Scientist: The target is a SiaC family regulatory phosphoprotein domain-containing protein from Cytophagales.

Target sequence: MKSLLIEQSNDTPLISFDIEQNKFEIKGESYSDDANYFYEPVLEWLRRFLKNNQEPLTFNFYLVYFNTSSSSVFFQILEMLDKYNNEIPVEVNWYARPMDMDIYEEGEEFQNDFKSLPLNVKYKQSA

Starting minibinder: PSLEELNTIKQVIELRIDLLEDAVEQLSQAIQDAKDSGGSDEKVAELKELIQERIDAAAKFAVVLEEVKKRLQ

Predicted starting complex, target first:
């Protein structure tokens, strides 16, 4: 499999899944009305990657804004990572911009949904 | 669609084609593995049908991809 890169747009985030470093990132805004069209192949790529991968993975979210349909996709991603973490270590970082309590609290809700998954919720200035 | 939206669509279609091509490669290996392990002719035929479906889908996406690329020029 090749690393996956989809450039950020106004309403879709950066998707950067770097196989060489095992460092995966979703960054920016996610509120496209057609979230299933955008995310369906991203989810399929991730499913295939996790099926064959044997190394620890770092997965980072740095969201500025997201809608309900994107939230459902992130839940599905976290389900895949939680299952993978049963066999191979995963670290998930959920970053919120400083003072963005809404994004921070969304991360805490996911943390409560996935108690066995190492999901770290942090304030972080944009890199 | 804006140029930015067209570029996102292009990248998503490219990803869909890549996934279909990878699936064809994996299914081709599965056919060889089935033949090497004495798998049935019916199983091999099923795998070949799955390959053809993916080739046909990739060809349809390739047509759309070329149209999107023209609009981006």
């Amino acid at each position: 499999m090749k690393s996956l890169l989809i450039e950020q747009s106004n309403d879709t985030p950066l998707i950067s899944f770097d196989i060489e470093q095992n460092k995966f990132e979703i960054k920016g805004e996610s509120y496209s009305d057609d979230a299933n069209y955008f995310y369906e192949p991203v989810l399929e790529w991730l499913r295939r990657f996790l099926k064959n991968n044997q190394e620890p993975l770092t997965f980072n979210f740095y969201l500025v804004y997201f809608n309900t349909s994107s939230s459902s996709v992130f839940f599905q991603i976290l389900e895949m990572l939680d299952k993978y973490n049963n066999e191979i270590p995963v670290e998930v970082n959920w970053y919120a911009r400083p003072m963005d309590m809404d994004i921070y609290e969304e991360g805490e809700e996911f943390q409560n949904d996935f108690k066995s998954l190492p999901l770290n919720v942090k304030y972080k200035q944009s890199a | 669609p804006s140029l930015e939206e067209l570029n996102t669509i292009k990248q998503v279609i490219e990803l869909r084609i890549d996934l279909l091509e990878d699936a064809v490669e994996q299914l081709s290996q599965a056919i060889q593995d089935a033949k090497d392990s004495g798998g049935s002719d019916e199983k091999v035929a099923e795998l070949k049908e799955l390959i053809q479906e993916r080739i046909d889908a990739a060809a349809k996406f390739a047509v759309v991809l070329e149209e999107v690329k023209k609009r981006l020029q």

All structures and outcomes here are predicted, not measured.

The first trial is Leu19Ile, in the binder's first helix. Leu19 rests against target Pro41, Glu44, Trp45 and Arg48, and its backbone hydrogen-bonds to Arg48. If I order this variant, should I expect better or worse binding?

Colleague: Worse; predicted binding drops. Isoleucine keeps only the Pro41 and Glu44 contacts, although binder Asp22 gains a salt bridge to target Arg48. Leucine's shape probably fits this target helix better. The starting design remains the template, the best so far, on which each mutation is made.

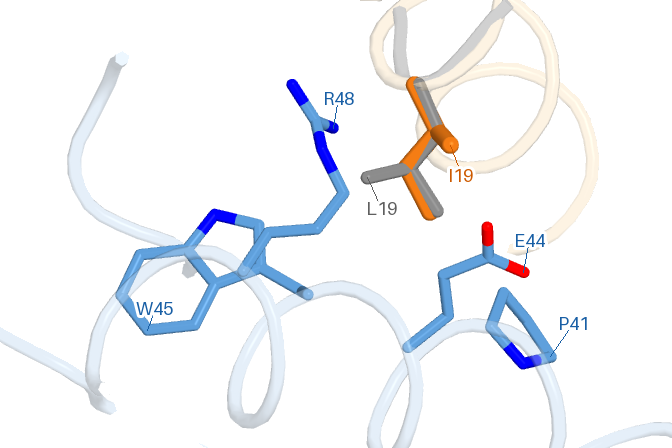
Leu19Ile, with the old side chain gray, the new one orange, and target Pro41, Glu44, Trp45 and Arg48 blue. Only one of the repeated predictions is pictured each time, with dashes for its possible hydrogen bonds; the discussion ignores those that don't recur across predictions.

Scientist: Val68Ile changes a second-helix residue with no lasting target contact. What do you predict for engagement?

Colleague: Probably no change. Isoleucine makes no lasting contact either, and the template keeps valine.

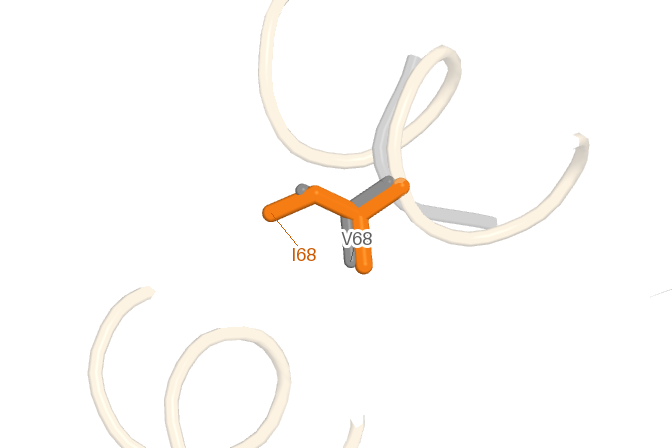
Val68Ile, with no target residue close enough to show.

Scientist: Ala23Asp replaces a first-helix alanine that just grazes target Arg48. Does predicted binding rise?

Colleague: Yes, it rises. Binder Asp23 and Asp22 both gain salt bridges to target Arg48, whose positive charge likely suits the paired carboxylates. This becomes the template.

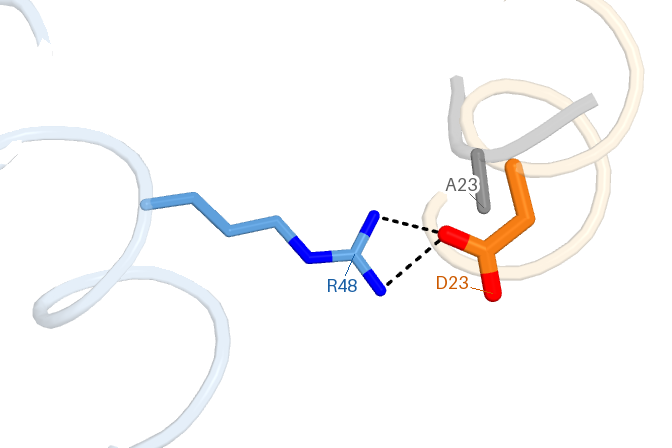
Ala23Asp beside target Arg48.

Scientist: First-helix Gln11 touches target Ile6 and Glu7 and hydrogen-bonds to the Glu7 backbone. Does Gln11Leu tighten or loosen the modelled complex?

Colleague: It loosens it greatly. Leucine touches only Ile6, and its side chain cannot hydrogen-bond, which probably matters here. Binder Glu4 and Asn7 also lose hydrogen bonds to target Asn10 and Glu7, respectively, and binder Leu19 leaves target Trp45.

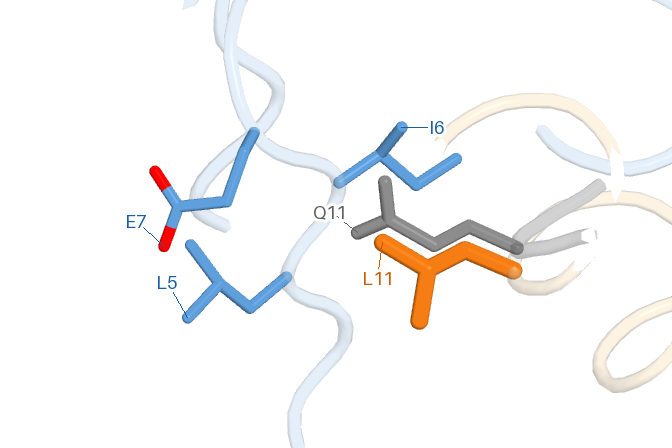
Gln11Leu beside target Leu5, Ile6 and Glu7.

Scientist: Leu19Tyr puts a ring where leucine meets target Pro41, Glu44, Trp45 and Arg48. Should I expect a better or worse binder?

Colleague: Far worse; predicted binding drops sharply. The variant has no reliable placement on the target, so I can only infer that tyrosine fits poorly in leucine's space.

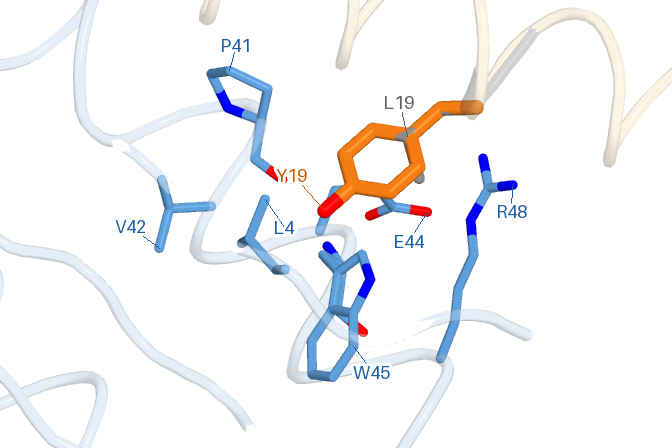
Leu19Tyr laid onto the template's pose, near target Leu4, Pro41, Glu44, Trp45 and Arg48.

Scientist: First-helix Thr8 lies against target Phe38. Predict the consequence of Thr8Gln.

Colleague: Probably much weaker engagement. Glutamine keeps Phe38, touches target Ser9 and hydrogen-bonds to target Thr12, while binder Val12 reaches target Ile6. But binder Glu4 loses a hydrogen bond to target Asn10, and binder Leu19 loses target Trp45. The longer side chain may gain its local contacts at the expense of the overall fit.

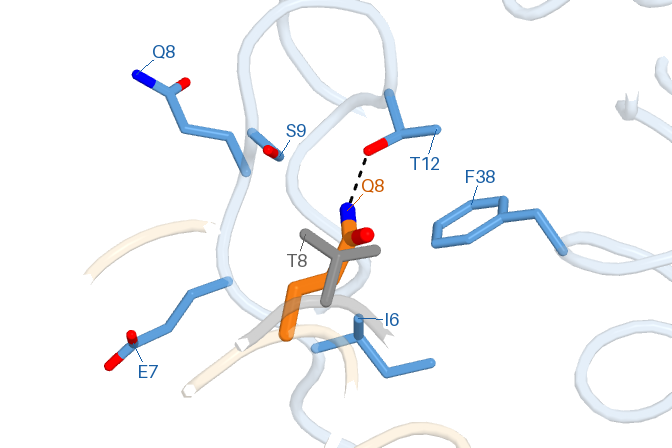
Thr8Gln among target residues including Ile6, Ser9, Thr12 and Phe38.

Scientist: Leu19Val shortens the side chain facing target Pro41, Glu44, Trp45 and Arg48. Does computed binding rise?

Colleague: No, it falls steeply, and no dependable pose emerges. Valine, like isoleucine, branches next to the backbone, and it is smaller too. Being hydrophobic seems insufficient without leucine's shape and reach.

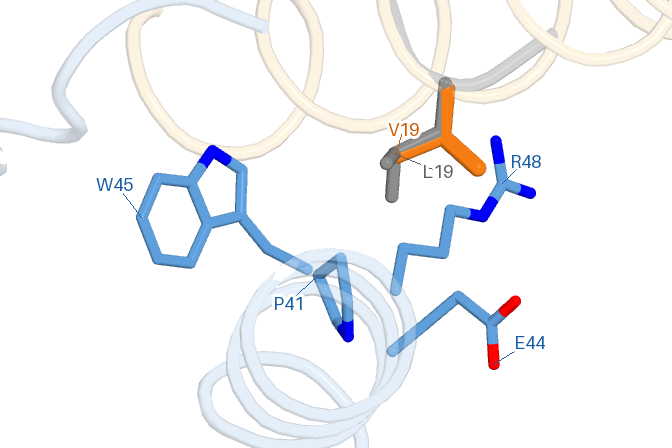
Leu19Val laid onto the template's pose, near target Pro41, Glu44, Trp45 and Arg48.

Scientist: First-helix Arg16 touches target Tyr37 and Pro41, hydrogen-bonds to the Tyr37 backbone and forms a salt bridge with target Glu40. In the model, does Arg16Ile tighten or loosen the complex?

Colleague: It loosens it greatly. The binder sits differently, and isoleucine has no stable target contact. Arginine's long, charged side chain probably helps fix the helix in place.

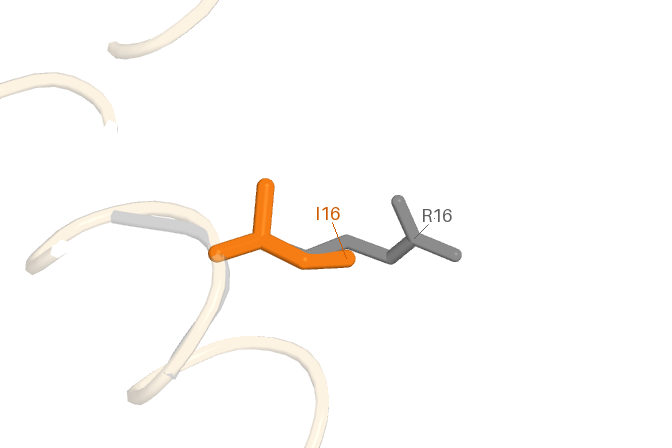
Arg16Ile with the old binder laid onto the new pose and no target residue close enough to show.

Scientist: Arg16Met puts a flexible, uncharged residue where arginine meets target Tyr37, Glu40 and Pro41. Would I be ordering a better or worse binder?

Colleague: Worse; expected binding drops. Methionine retains only Pro41. It can apparently mimic arginine's hydrocarbon stem, but supplies neither the salt bridge nor the hydrogen bond.

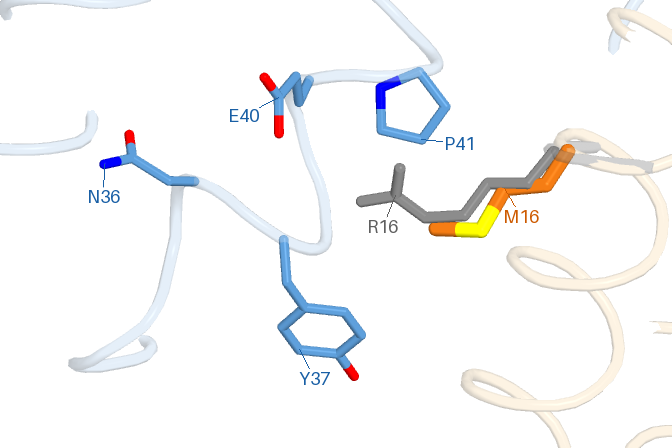
Arg16Met beside target Asn36, Tyr37, Glu40 and Pro41.

Scientist: First-helix Val12 nestles against target Tyr37 and Phe38. What is the prediction for Val12Tyr?

Colleague: Probably much weaker engagement. The pose is too uncertain for reading contacts, but the spot beside those two aromatic residues may need something small and nonpolar.

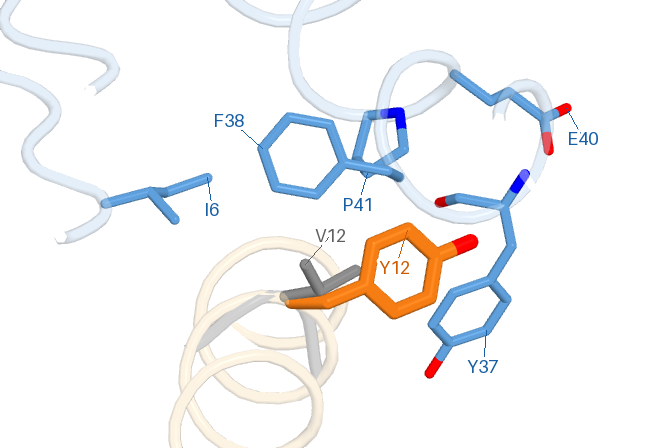
Val12Tyr laid onto the template's pose, near target Ile6, Tyr37, Phe38, Glu40 and Pro41.

Scientist: Gln11Val replaces the glutamine that touches target Ile6 and bonds to the Glu7 backbone. Does modelled binding rise?

Colleague: No, it falls. Valine keeps only Ile6. As with leucine, binder Glu4 and Asn7 each lose a hydrogen bond, and here binder Leu15 loses target Trp45. Glutamine's grip on the target backbone again looks important.

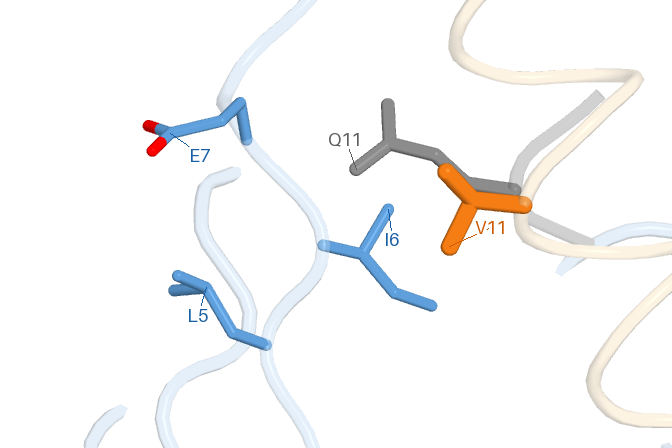
Gln11Val beside target Leu5, Ile6 and Glu7.

Scientist: The binder's Lys48, in its second helix, has no persistent target contact. Does Lys48Gln tighten or loosen the computed complex?

Colleague: It tightens it. Glutamine has no persistent contact either, so the contacts don't explain the gain. The template now carries Ala23Asp+Lys48Gln.

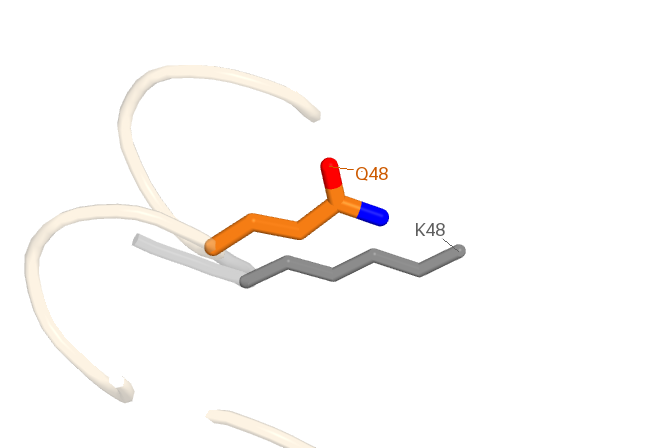
Lys48Gln, with no target residue close enough to show.

Scientist: Glu53Asp shortens a second-helix residue that doesn't steadily touch the target. Should I expect better or worse binding if I order it?

Colleague: Neither; predicted binding is about the same. Aspartate keeps the charge and likewise finds no regular target partner. Glu53 stays.

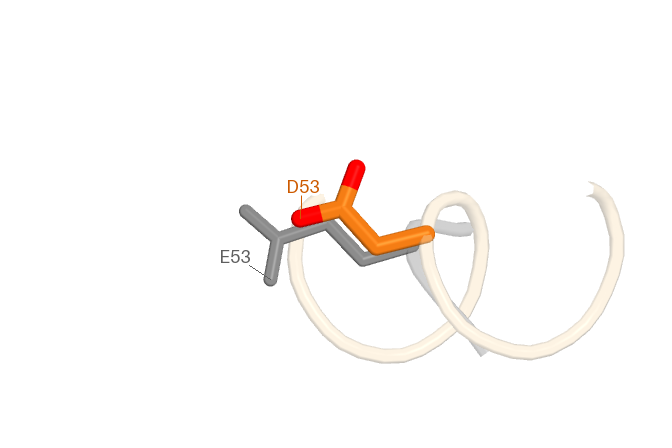
Glu53Asp, with no target residue within drawing range.

Scientist: Val68Ile comes up again on this template, where the valine still lacks lasting target contact. What happens to engagement?

Colleague: Probably no change. Isoleucine again stays out of the modelled interface, and the mutation isn't kept.

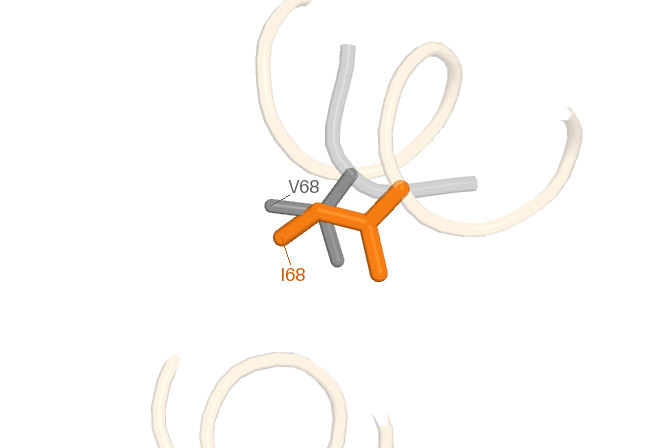
Val68Ile, with no target residue near enough to draw.

Scientist: Glu25 is in the first helix but holds no stable target contact. Does predicted binding rise after Glu25Thr?

Colleague: No, it stays flat. Threonine holds none either, suggesting that this charge matters little to the interface. The template is unchanged.

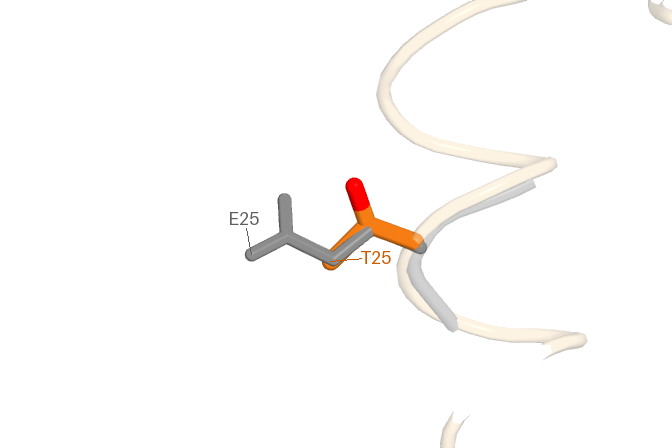
Glu25Thr, with no target residue close enough to show.

Scientist: Gln11Asn shortens the amide side chain that meets target Ile6 and Glu7. Does the modelled complex tighten or loosen?

Colleague: It loosens greatly. Asparagine touches only Ile6. Binder Glu4 loses both hydrogen bonds to target Asn10, and binder Asn7 loses its bond to target Glu7. With one carbon fewer, the amide probably cannot reach the Glu7 backbone.

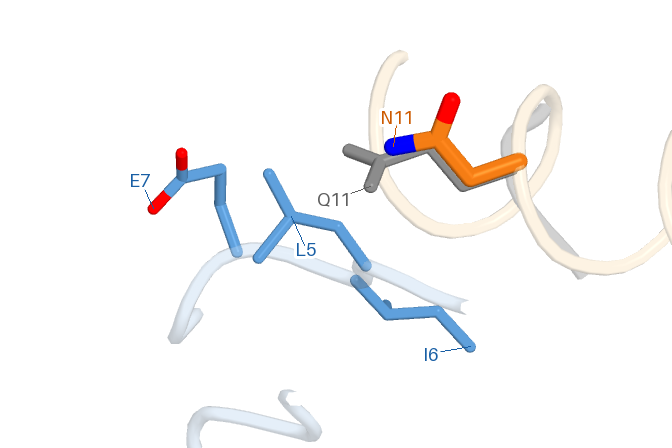
Gln11Asn beside target Leu5, Ile6 and Glu7.

Scientist: Gln11Met puts a side chain of similar length where glutamine meets target Ile6 and Glu7. Would that bind better or worse?

Colleague: Worse; computed binding drops. Methionine touches both residues but lacks the hydrogen bond to the Glu7 backbone. Together with asparagine, this suggests the position needs both the length and the amide.

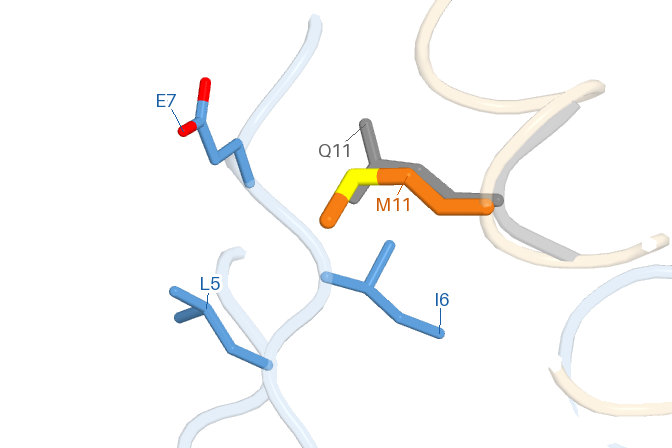
Gln11Met beside target Leu5, Ile6 and Glu7.

Scientist: Leu19Tyr returns on the current template, with leucine still against target Pro41, Glu44, Trp45 and Arg48. What do you predict?

Colleague: Probably much weaker engagement. Again there is no trustworthy pose, consistent with a site that prefers leucine's shape.

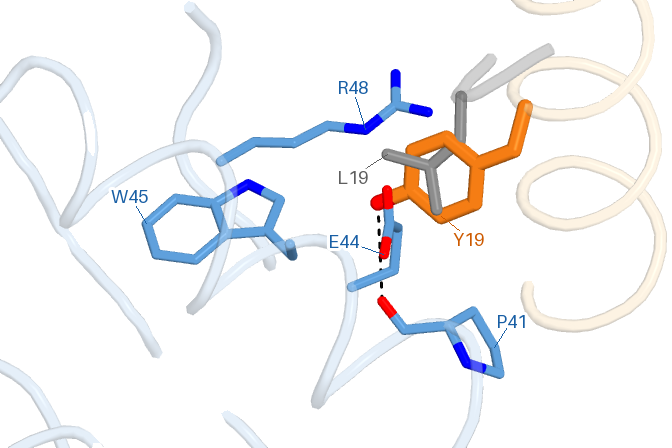
Leu19Tyr beside target Pro41, Glu44, Trp45 and Arg48.

Scientist: Val12Glu introduces a charge where valine lies against target Tyr37 and Phe38. Does predicted binding rise?

Colleague: No, it falls sharply, and the binder cannot be placed with confidence. Burying a carboxylate there is likely costly; like tyrosine, glutamate is larger and more polar than valine.

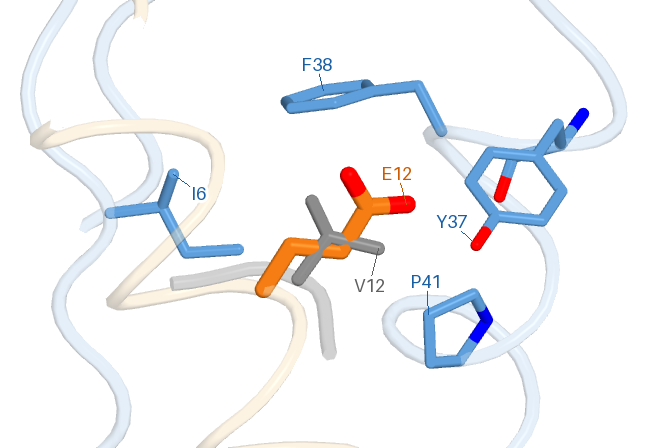
Val12Glu beside target Ile6, Tyr37, Phe38 and Pro41.

Scientist: Which design comes out best overall?

Colleague: Ala23Asp+Lys48Gln, which is predicted to bind better than the start and has a confidently modelled interface.

Its sequence: PSLEELNTIKQVIELRIDLLEDDVEQLSQAIQDAKDSGGSDEKVAELQELIQERIDAAAKFAVVLEEVKKRLQ

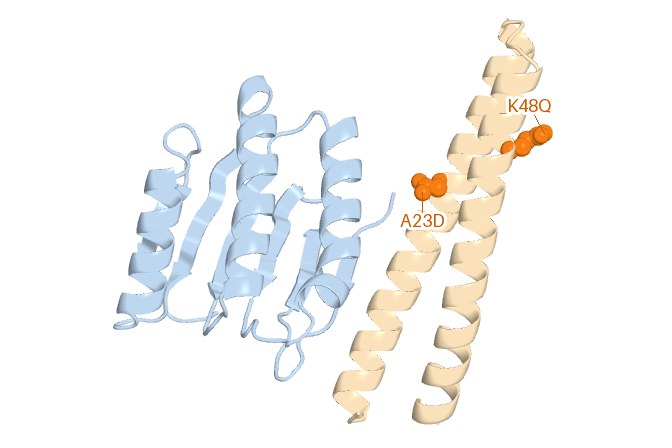
The final complex, with the target pale blue, the binder pale orange and the Ala23Asp+Lys48Gln side chains as orange spheres.

Scientist: What does this target want from a binder?

Colleague: The predictions favor one helix with a closely fitted, mostly nonpolar face. Binder Thr8 meets target Phe38, and a compact Val12 meets Tyr37 and Phe38. Binder Leu15, never varied, covers target Leu4, Pro41, Val42 and Trp45, while Leu19 reaches along the target helix from Pro41 to Arg48.

Around that face, they favor polar groups with enough reach: binder Gln11 for the target's Glu7 backbone, Arg16 for its Glu40 and Tyr37 backbone, and Asp22 and Asp23 for its Arg48. Binder Glu4 and Asn7 add hydrogen bonds to target Asn10 and Glu7. Glutamine at binder position 48 is also favored, for no evident reason.

On the binder, the predictions argue against glutamine at position 8, bulky or charged residues at 12, nonpolar replacements at 16, and even close substitutes for Gln11 or Leu19.